A nanobody against a DUF736 domain-containing protein

The target is a DUF736 domain-containing protein from Alphaproteobacteria. The starting design is a 118-residue nanobody that the modelling cannot place on the target with any confidence. All structures and effects described here are computed, and none is measured.

Target sequence: MSTIGIFTANADGSFTGDIDTLALKLKKVQIRPVADKASDNHPDYRITCGKANLGAAWLKTSKEGKVYRSVRLDDPSFGRPIDAILIEMDKVETMIWSRSNGSRED

Starting design: QVKLEESGGGLVQAGGSLRLSCAASGSTSNILEWGWFRQAPGKEREFVADIFIILGKPYYADSVKGRFTIYRDNYKNTVYLQMNSLKPEDTAVYYCNALLFNGGGDYWGQGTQVTVSS

Here is the predicted structure of the unmutated complex.
């Protein structure tokens, strides 16, 4: 697994941070709550960097009760969407990616 | 969507061991958490163990820590629950559960019975 970003939780429920991988260097990425969604499968958050829509996130609770977010980042410049999680690790909101050991299913 | 099929349940004497298996098919690369719950007759379903896939980290209910071990075989798309030092209190139907990424939800197997005799 790899840490690809560090975020600060804001008082309004949003997160602001940076994404830093070998090919992807994004500053001031914003993860903002979506108001009043109509169904459970709709995203809980929109993710932007400047004016670009970067992706979405969904609020999750782990089986042992820890709250985190699953994240999908997608942009025309990506070869494939990036799936990650945003979770508190050592009191820091951390975006973590892992390459699945095995083929990704389409 | 994901399909889950449990196996490995049975009757065992107290102090014995069993290994449960849960084979997954379908969109298995989208599994975020994968693990086991159990339900005894007349009781509510309770969490037993799971693997948080992206972290590669297992989590256990307090009642099974030190006795049960959960682990995964990526090549077989299977999660296992090794149950050691079994007690009559472990008697239950054990259910496999997978939670999927993003807008995906929970998927459940049909359950496998574990009966521990004293």
């Amino acid at each position: 697994m790899s840490t690809i970003g560090i975020f600060t939780a804001n008082a309004d429920g949003s997160f602001t941070g940076d994404i830093d991988t070998l090919a992807l260097k994004l500053k001031k990425v914003q993860i903002r709550p979506v108001a009043d969604k109509a169904s459970d499968n709709h995203p809980d958050y929109r993710i932007t960097c400047g004016k670009a829509n970067l992706g979405a996130a969904w609020l999750k609770t782990s089986k042992e009760g820890k709250v985190y977010r699953s994240v999908r980042l997608d942009d025309p410049s990506f070869g494939r969407p990036i799936d990650a999680i945003l979770i508190e690790m050592d009191k820091v909101e951390t975006m973590i990616w892992s390459r699945s050991n095995g083929s990704r299913e389409d | 969507q994901v399909k889950l099929e449990e196996s490995g349940g049975g009757l065992v004497q107290a102090g014995g061991s069993l290994r449960l298996s849960c084979a997954a098919s379908g969109s298995t690369s989208n599994i975020l958490e994968w693990g086991w719950f159990r339900q005894a007759p007349g009781k509510e379903r309770e969490f037993v163990a799971d693997i948080f896939i992206i972290l590669g980290k297992p989590y256990y209910a307090d009642s099974v820590k030190g006795r049960f071990t959960i682990y995964r075989d990526n090549y077989k798309n299977t999660v296992y629950l090794q149950m050691n030092s079994l007690k009559p209190e472990d008697t239950a139907v054990y259910y496999c559960n997978a939670l999927l990424f993003n807008g995906g939800g929970d998927y459940w197997g049909q359950g496998t019975q574990v009966t521990v005799s004293s």

Residues are numbered sequentially along each chain, without an antibody numbering scheme. Each mutant is made from the current lead, the best design so far, and is compared with it.

1. L99V may render the binder far more potent at binding the target than the starting design. With leucine at this CDR3 position there is no dependable pose, while the valine grazes the target's Lys60 and Lys63. Valine is shorter and favors an extended backbone, so it may help the loop settle, although such light contacts do not explain so large a gain. This mutant becomes the current lead.

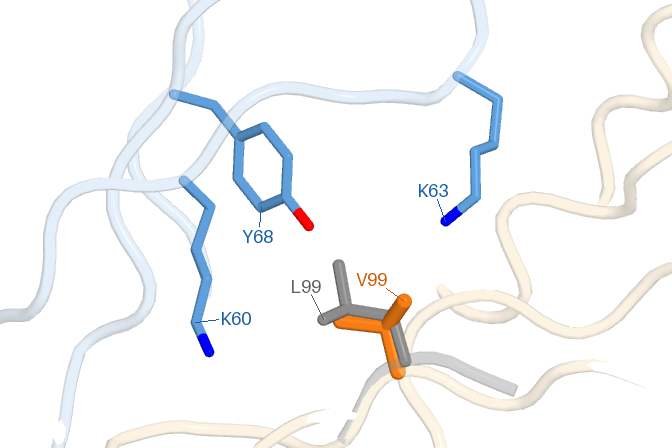
The L99V edit beside the target's Lys60, Lys63 and Tyr68, with the old side chain gray, the new one orange and target residues blue. These views use one predicted model apiece and draw its polar contacts as dashes; the text counts only contacts that most of the models share.

2. I54P sends predicted binding far below that of the current lead. Ile54, in CDR2, rests against the target's Ala84, Ile85, Trp97 and Ser98, a largely nonpolar patch that suits a branched hydrocarbon. Proline meets only Met1 and Ile85 of the target. The pose shifts, breaking the hydrogen bond from the binder's Glu33 to the target's Tyr68 and bringing the binder's Glu33 and Asp50 near the like-charged target Glu64. Proline's short reach and rigid backbone probably both contribute, and Ile54 stays.

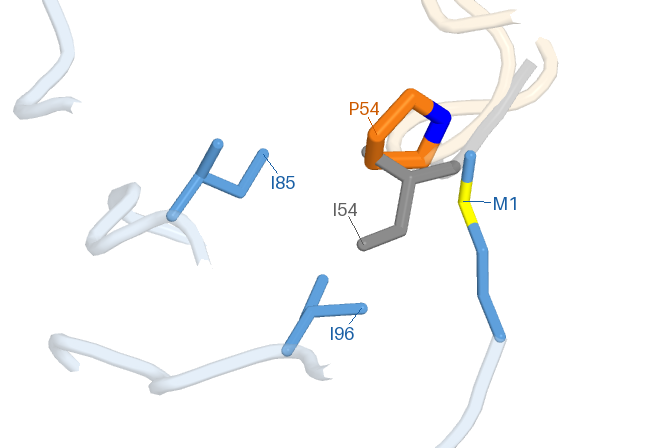
I54P near the target's Met1, Ile85 and Ile96, with the old binder laid onto the new pose.

3. For E33R+Y59H, the predicted outcome is a large loss of affinity. In the current lead, Glu33 of CDR1 lies against the target's Ser62 and hydrogen-bonds to its Tyr68 and the backbone of its Lys63, while Tyr59 of CDR2 covers the target's Lys63 and Glu64. The mutant has no reliable pose. Arginine reverses the charge beside a target lysine, and histidine offers a smaller ring. Either could be responsible, and neither is kept.

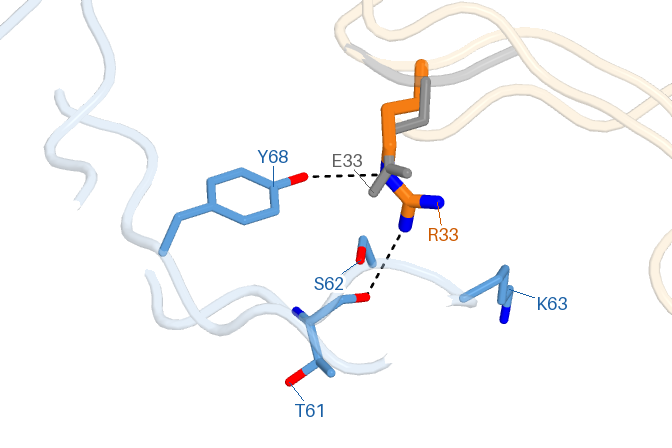
The E33R edit with the target's Thr61, Ser62, Lys63 and Tyr68.

4. L100F leaves the binder about as sticky toward the target as the current lead, by prediction. This CDR3 residue hydrogen-bonds to the target's Lys60 through its backbone, which phenylalanine does as well as leucine. Elsewhere, the binder's Asn102 loses its bonds to the target's Ser70, while the binder's Leu32 gains contact with that serine and its Asp106 forms a salt bridge with the target's Lys63. These changes may offset each other. Leu100 is retained.

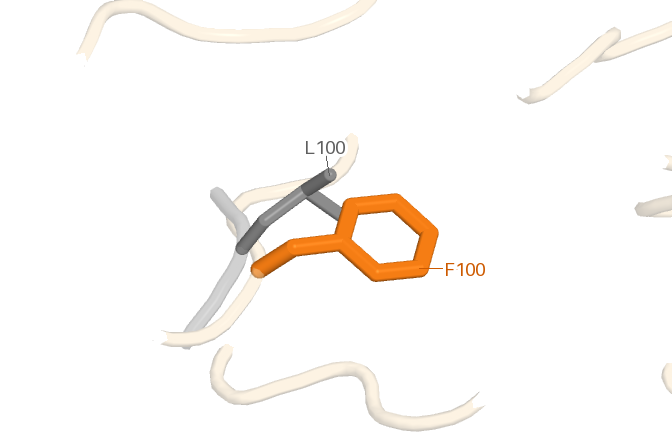
The L100F edit, with no target residue close enough to be drawn.

5. L55Y+N102I may make the binder much less potent at binding than the current lead. Leu55, in CDR2, sits among the target's nonpolar Met1, Ile85 and Ile96, whereas tyrosine lies against Lys66 and Met89 in a shifted pose. Asn102, in CDR3, touches the target's Trp58, bonds through its backbone to Lys60 and Ser70, and makes further hydrogen bonds to Ser70 and Asp83. Isoleucine keeps only a contact with Asp83. Both sites lose their original arrangement, so the blame cannot be divided, and both edits are dropped.

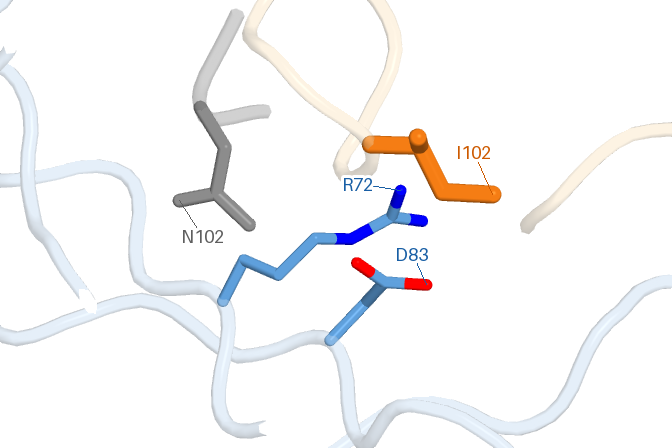
N102I near the target's Arg72 and Asp83, with the old binder laid onto the new pose.

6. With I54F, modelled binding is sharply down against the current lead. The isoleucine's contacts with the target's Ala84, Ile85, Trp97 and Ser98 give way to a complex that cannot be placed with confidence. Phenylalanine is also hydrophobic, so that property alone seems insufficient. Together with the proline result, this suggests a site that selects for isoleucine's size and shape. The lead is unchanged.

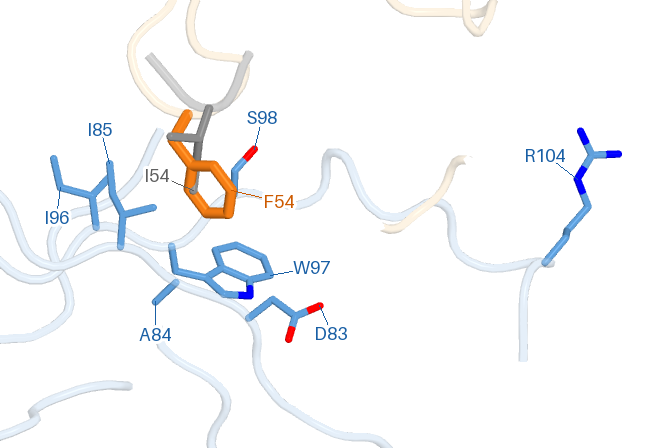
I54F with the target's Ala84, Ile85, Ile96, Trp97 and Ser98 among its neighbors.

7. For L100Y, the prediction is a loss of affinity relative to the current lead. The backbone bond to the target's Lys60 survives. A backbone bond to the target's Ser70 passes from the binder's Asn102 to its Phe101, and the binder's Leu32 gains contact with Lys60. The binder's Leu55 and Asn97 lose their holds on the target's Ile96 and Lys63, respectively. These indirect changes do not clearly explain why tyrosine costs something when phenylalanine does not. Leucine stays.

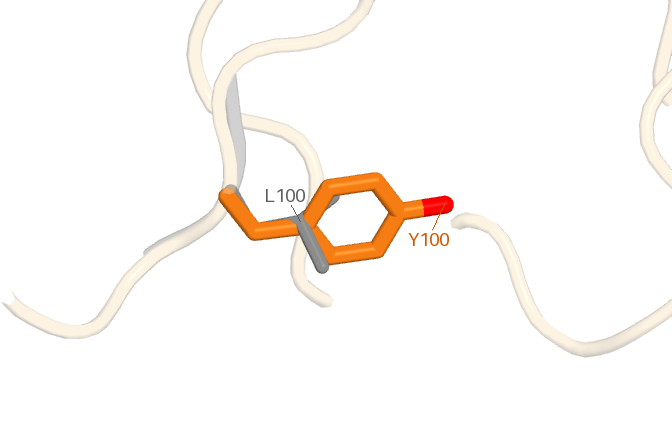
The L100Y edit, with no target residue near enough to appear.

8. N102G makes the binder stickier toward the target than the current lead, as modelled. Glycine gives up asparagine's contact with the target's Trp58 and its side-chain bonds to Ser70 and Asp83, yet keeps the backbone bonds to Lys60 and Ser70. Contact with the target's Ile96 also passes from the binder's Leu55 to its Ile54. The backbone is probably what matters here, and having no side chain may let it nestle more easily against the target's strands. This mutant becomes the current lead.

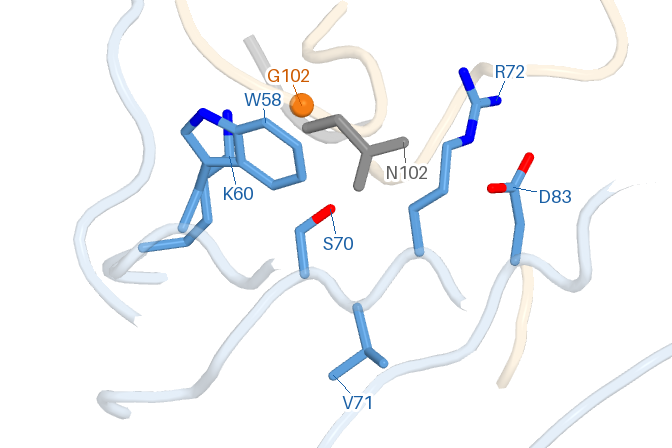
N102G amid the target's Trp58, Lys60, Ser70, Arg72 and Asp83.

9. E33D+D106Y may leave the binder far less potent at binding than the current lead. Aspartate at position 33 forms a salt bridge with the target's Lys63, but loses glutamate's contact with Ser62 and its hydrogen bonds to Tyr68 and the Lys63 backbone, plausibly because it is one carbon shorter. In CDR3, Asp106 has its own salt bridge to the target's Lys63, while tyrosine only brushes Lys60. The two effects cannot be separated, and neither edit is carried forward.

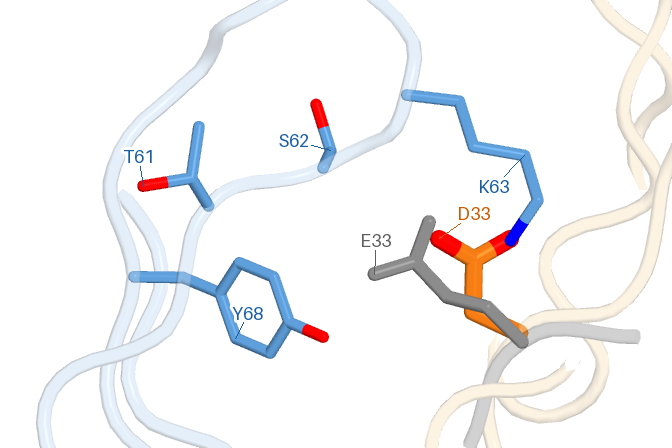
The E33D edit beside the target's Thr61, Ser62, Lys63 and Tyr68.

10. G102A+G104S puts computed binding far below the current lead. Of these two CDR3 residues, Ala102 touches the target's Trp58 but lacks glycine's backbone bonds to Lys60 and Ser70, although the binder's Phe101 picks up one to Lys60. Ser104 trades glycine's bond to the target's Asn41 for bonds to the backbone of Asp40. Even small side chains may disturb how this loop lies, though neither edit is tested alone. Both glycines remain.

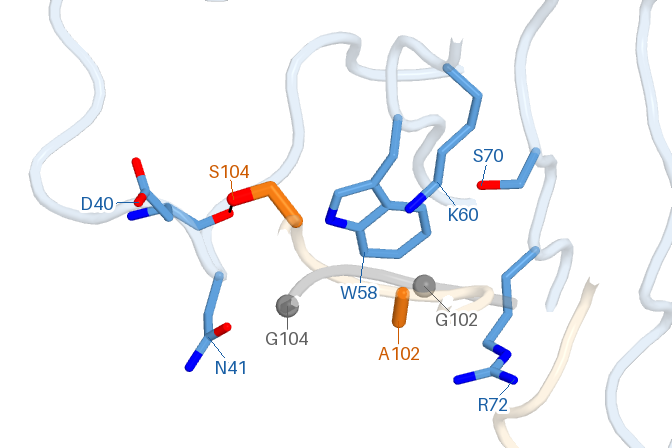
G102A and G104S with the target's Asp40, Asn41, Trp58, Lys60, Ser70 and Arg72.

11. For S29D+F101Y, the predicted outcome is a gain of affinity over the current lead. In CDR1, Ser29 skims the target's Ser100 and Asn101, and aspartate skims only Asn101. In CDR3, Phe101 lies against the target's Asp83, Ala84 and Ile85, and tyrosine keeps the first two contacts. A hydroxyl-bearing ring may suit this partly polar surface, but the contacts do not account for the gain, and neither edit can take sole credit. Both enter the current lead.

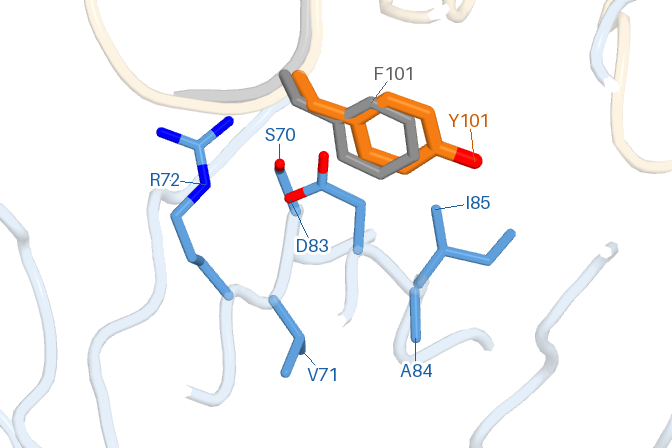
The F101Y edit near the target's Ser70, Arg72, Asp83, Ala84 and Ile85.

12. N30S is expected to make the binder no more or less sticky than the current lead. Asn30, in CDR1, makes only glancing contact with the target's Asp83 and Asn101, and serine retains that with Asp83. Exchanging small polar residues at the rim of the interface appears to matter little. Asn30 is kept.

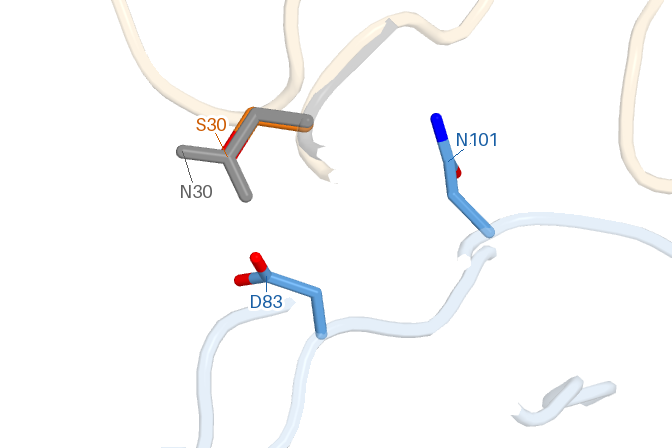
N30S beside the target's Asp83 and Asn101.

13. Y101L may render the binder much less potent at binding than the current lead. Tyrosine spans the target's Asp83 and Ala84, whereas leucine reaches only Asp83. The binder's Val99 also leaves the target's Lys60, and its Asp106 loses the salt bridge to Lys63. The flat ring may therefore help to seat the rest of CDR3. Tyr101 stays.

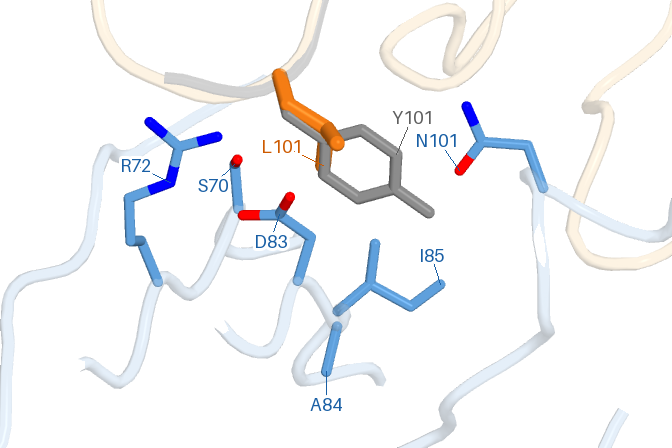
Y101L with the target's Ser70, Arg72, Asp83, Ala84, Ile85 and Asn101.

14. With Y101K, predicted binding is far down against the current lead. Lysine forms a salt bridge with the target's Asp83 but gives up tyrosine's contact with Ala84. The binder's Lys57 loses its salt bridge to the target's Glu64, and its Tyr59 and Val99 lose contact with the target's Lys63 and Lys60, respectively. As with leucine, the result suggests that an aromatic ring is valuable here, and a complementary charge does not replace it. The edit is dropped.

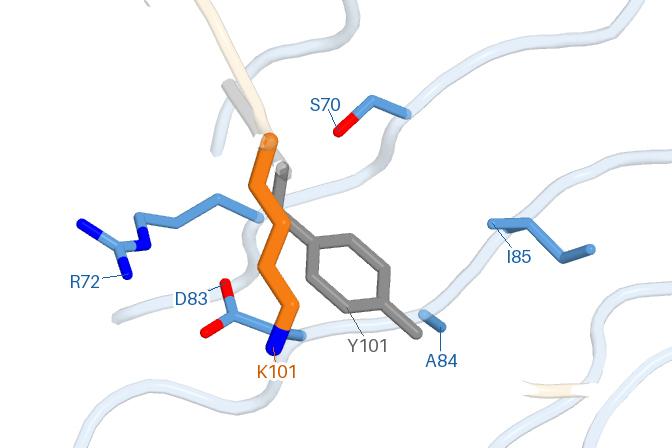
Y101K near the target's Ser70, Arg72, Asp83, Ala84 and Ile85.

15. For F52Y, the prediction is a large loss of affinity from the current lead. Phe52, in CDR2, fits against the target's Ser62, Tyr68, Ile85 and Ile87. Tyrosine keeps the first two but loses both isoleucines, probably because a hydroxyl is unwelcome against their hydrocarbon surface. The binder's Glu33, Lys57 and Tyr59 also lose contacts with the target's Lys63–Glu64 loop. Phenylalanine is retained.

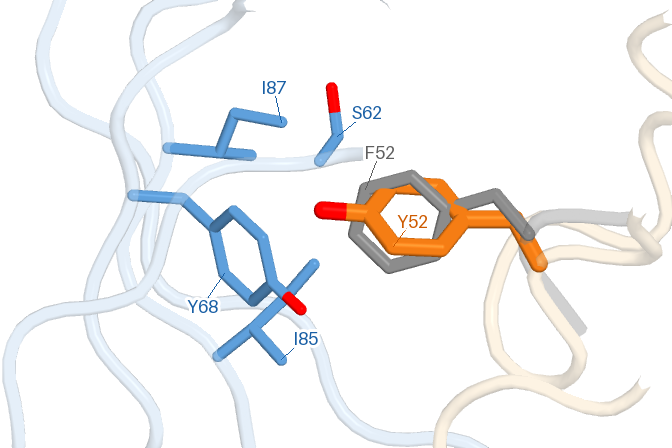
F52Y among the target's Ser62, Tyr68, Ile85 and Ile87.

16. N97Q makes the binder far less sticky than the current lead, by computation. Asn97, at the base of CDR3, only grazes the target's Lys63. The longer glutamine hydrogen-bonds to it, and the binder's Glu33 and Asp50 gain salt bridges to the same lysine. However, Glu33 loses its hold on the target's Ser62 and Lys63 backbone, and the binder's Val99 loses contact with Lys60. The new bonds may come at the cost of the target loop's fit. Asn97 stays.

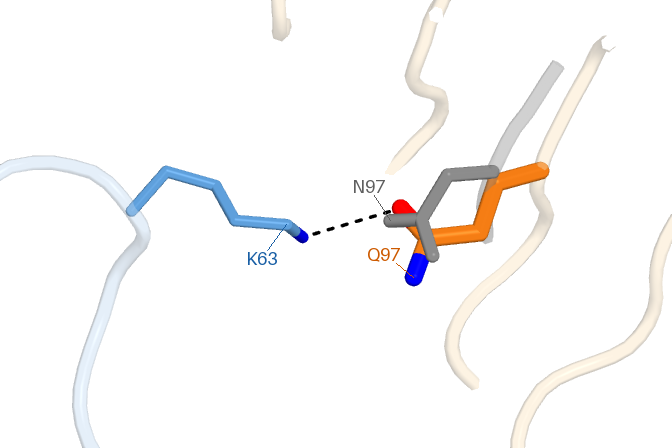
N97Q beside the target's Lys63.

17. G102N may render the binder far less potent at binding than the current lead. Asparagine regains contact with the target's Trp58 and keeps the backbone bond to Lys60, but the bond to Ser70 moves to the binder's Tyr101, and the binder's Val99 loses contact with Lys60. This reversal of mutant 8, now alongside Asp29 and Tyr101, supports the inference that the loop lies best with no side chain here. Glycine stays.

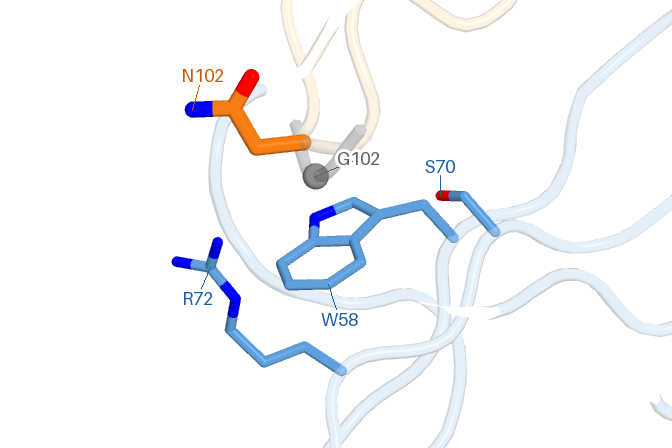
G102N with the target's Trp58, Ser70 and Arg72.

18. With P58S, modelled binding is essentially flat against the current lead. Neither proline nor serine at this CDR2 position makes a lasting contact with the target. The binder's nearby Leu55, Lys57 and Tyr59 lose contacts with the target's Met1, Glu64 and Lys63, respectively, and why this costs so little is unclear. Pro58 is kept.

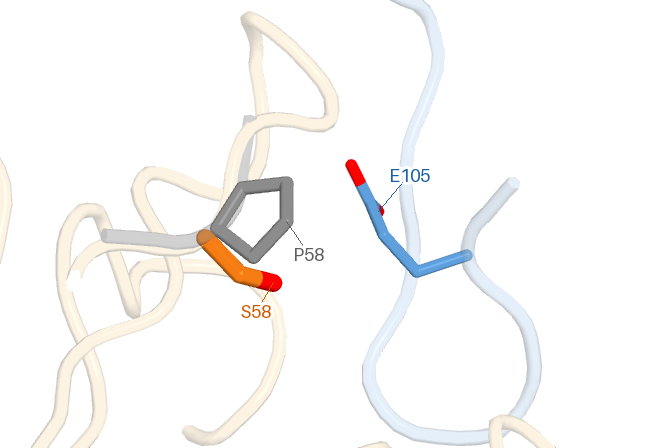
P58S with the target's Glu105.

The best design overall is mutant 11, which carries S29D+L99V+F101Y+N102G. It is predicted to bind far better than the starting design, and its interface is modelled with confidence.

Final design: QVKLEESGGGLVQAGGSLRLSCAASGSTDNILEWGWFRQAPGKEREFVADIFIILGKPYYADSVKGRFTIYRDNYKNTVYLQMNSLKPEDTAVYYCNAVLYGGGGDYWGQGTQVTVSS

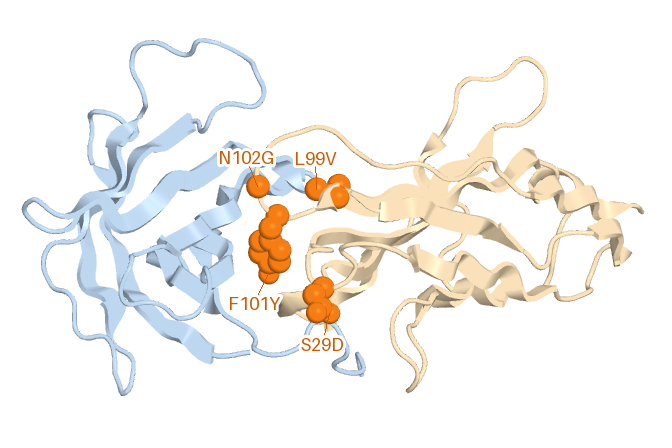
The whole final complex, with the target pale blue, the binder pale orange and the side chains that differ from the start as orange spheres.

The predictions favor a binder that engages three regions of this target. At the nonpolar patch around the target's Ile85, Ile87, Ile96 and Trp97, they favor closely fitted hydrophobic side chains, Phe52 and Ile54, flanked by Leu32 and Leu55. A hydroxyl at binder position 52 is disfavored, as is proline or phenylalanine at 54.

Along the target's Lys60 and Ser70, they favor a CDR3 that bonds through its backbone at positions 100 and 102. This works best with compact valine at 99, glycine at 102, and an aromatic ring at 101 over the target's Asp83 and Ala84. Leucine or lysine at 101 and tyrosine at 100 are best avoided.

Around the target's Ser62–Glu64 loop, the favored design uses Glu33 for hydrogen bonds, Asp106 and Lys57 for salt bridges, and Phe37, Phe47, Asp50 and Tyr59 for packing, although none of these is tested alone. The shorter asparagine is preferred to glutamine at binder position 97, while positions 30 and 58 tolerate serine. Across the interface, the predictions favor preserving fit and backbone bonds over adding a salt bridge or hydrogen bond that displaces them.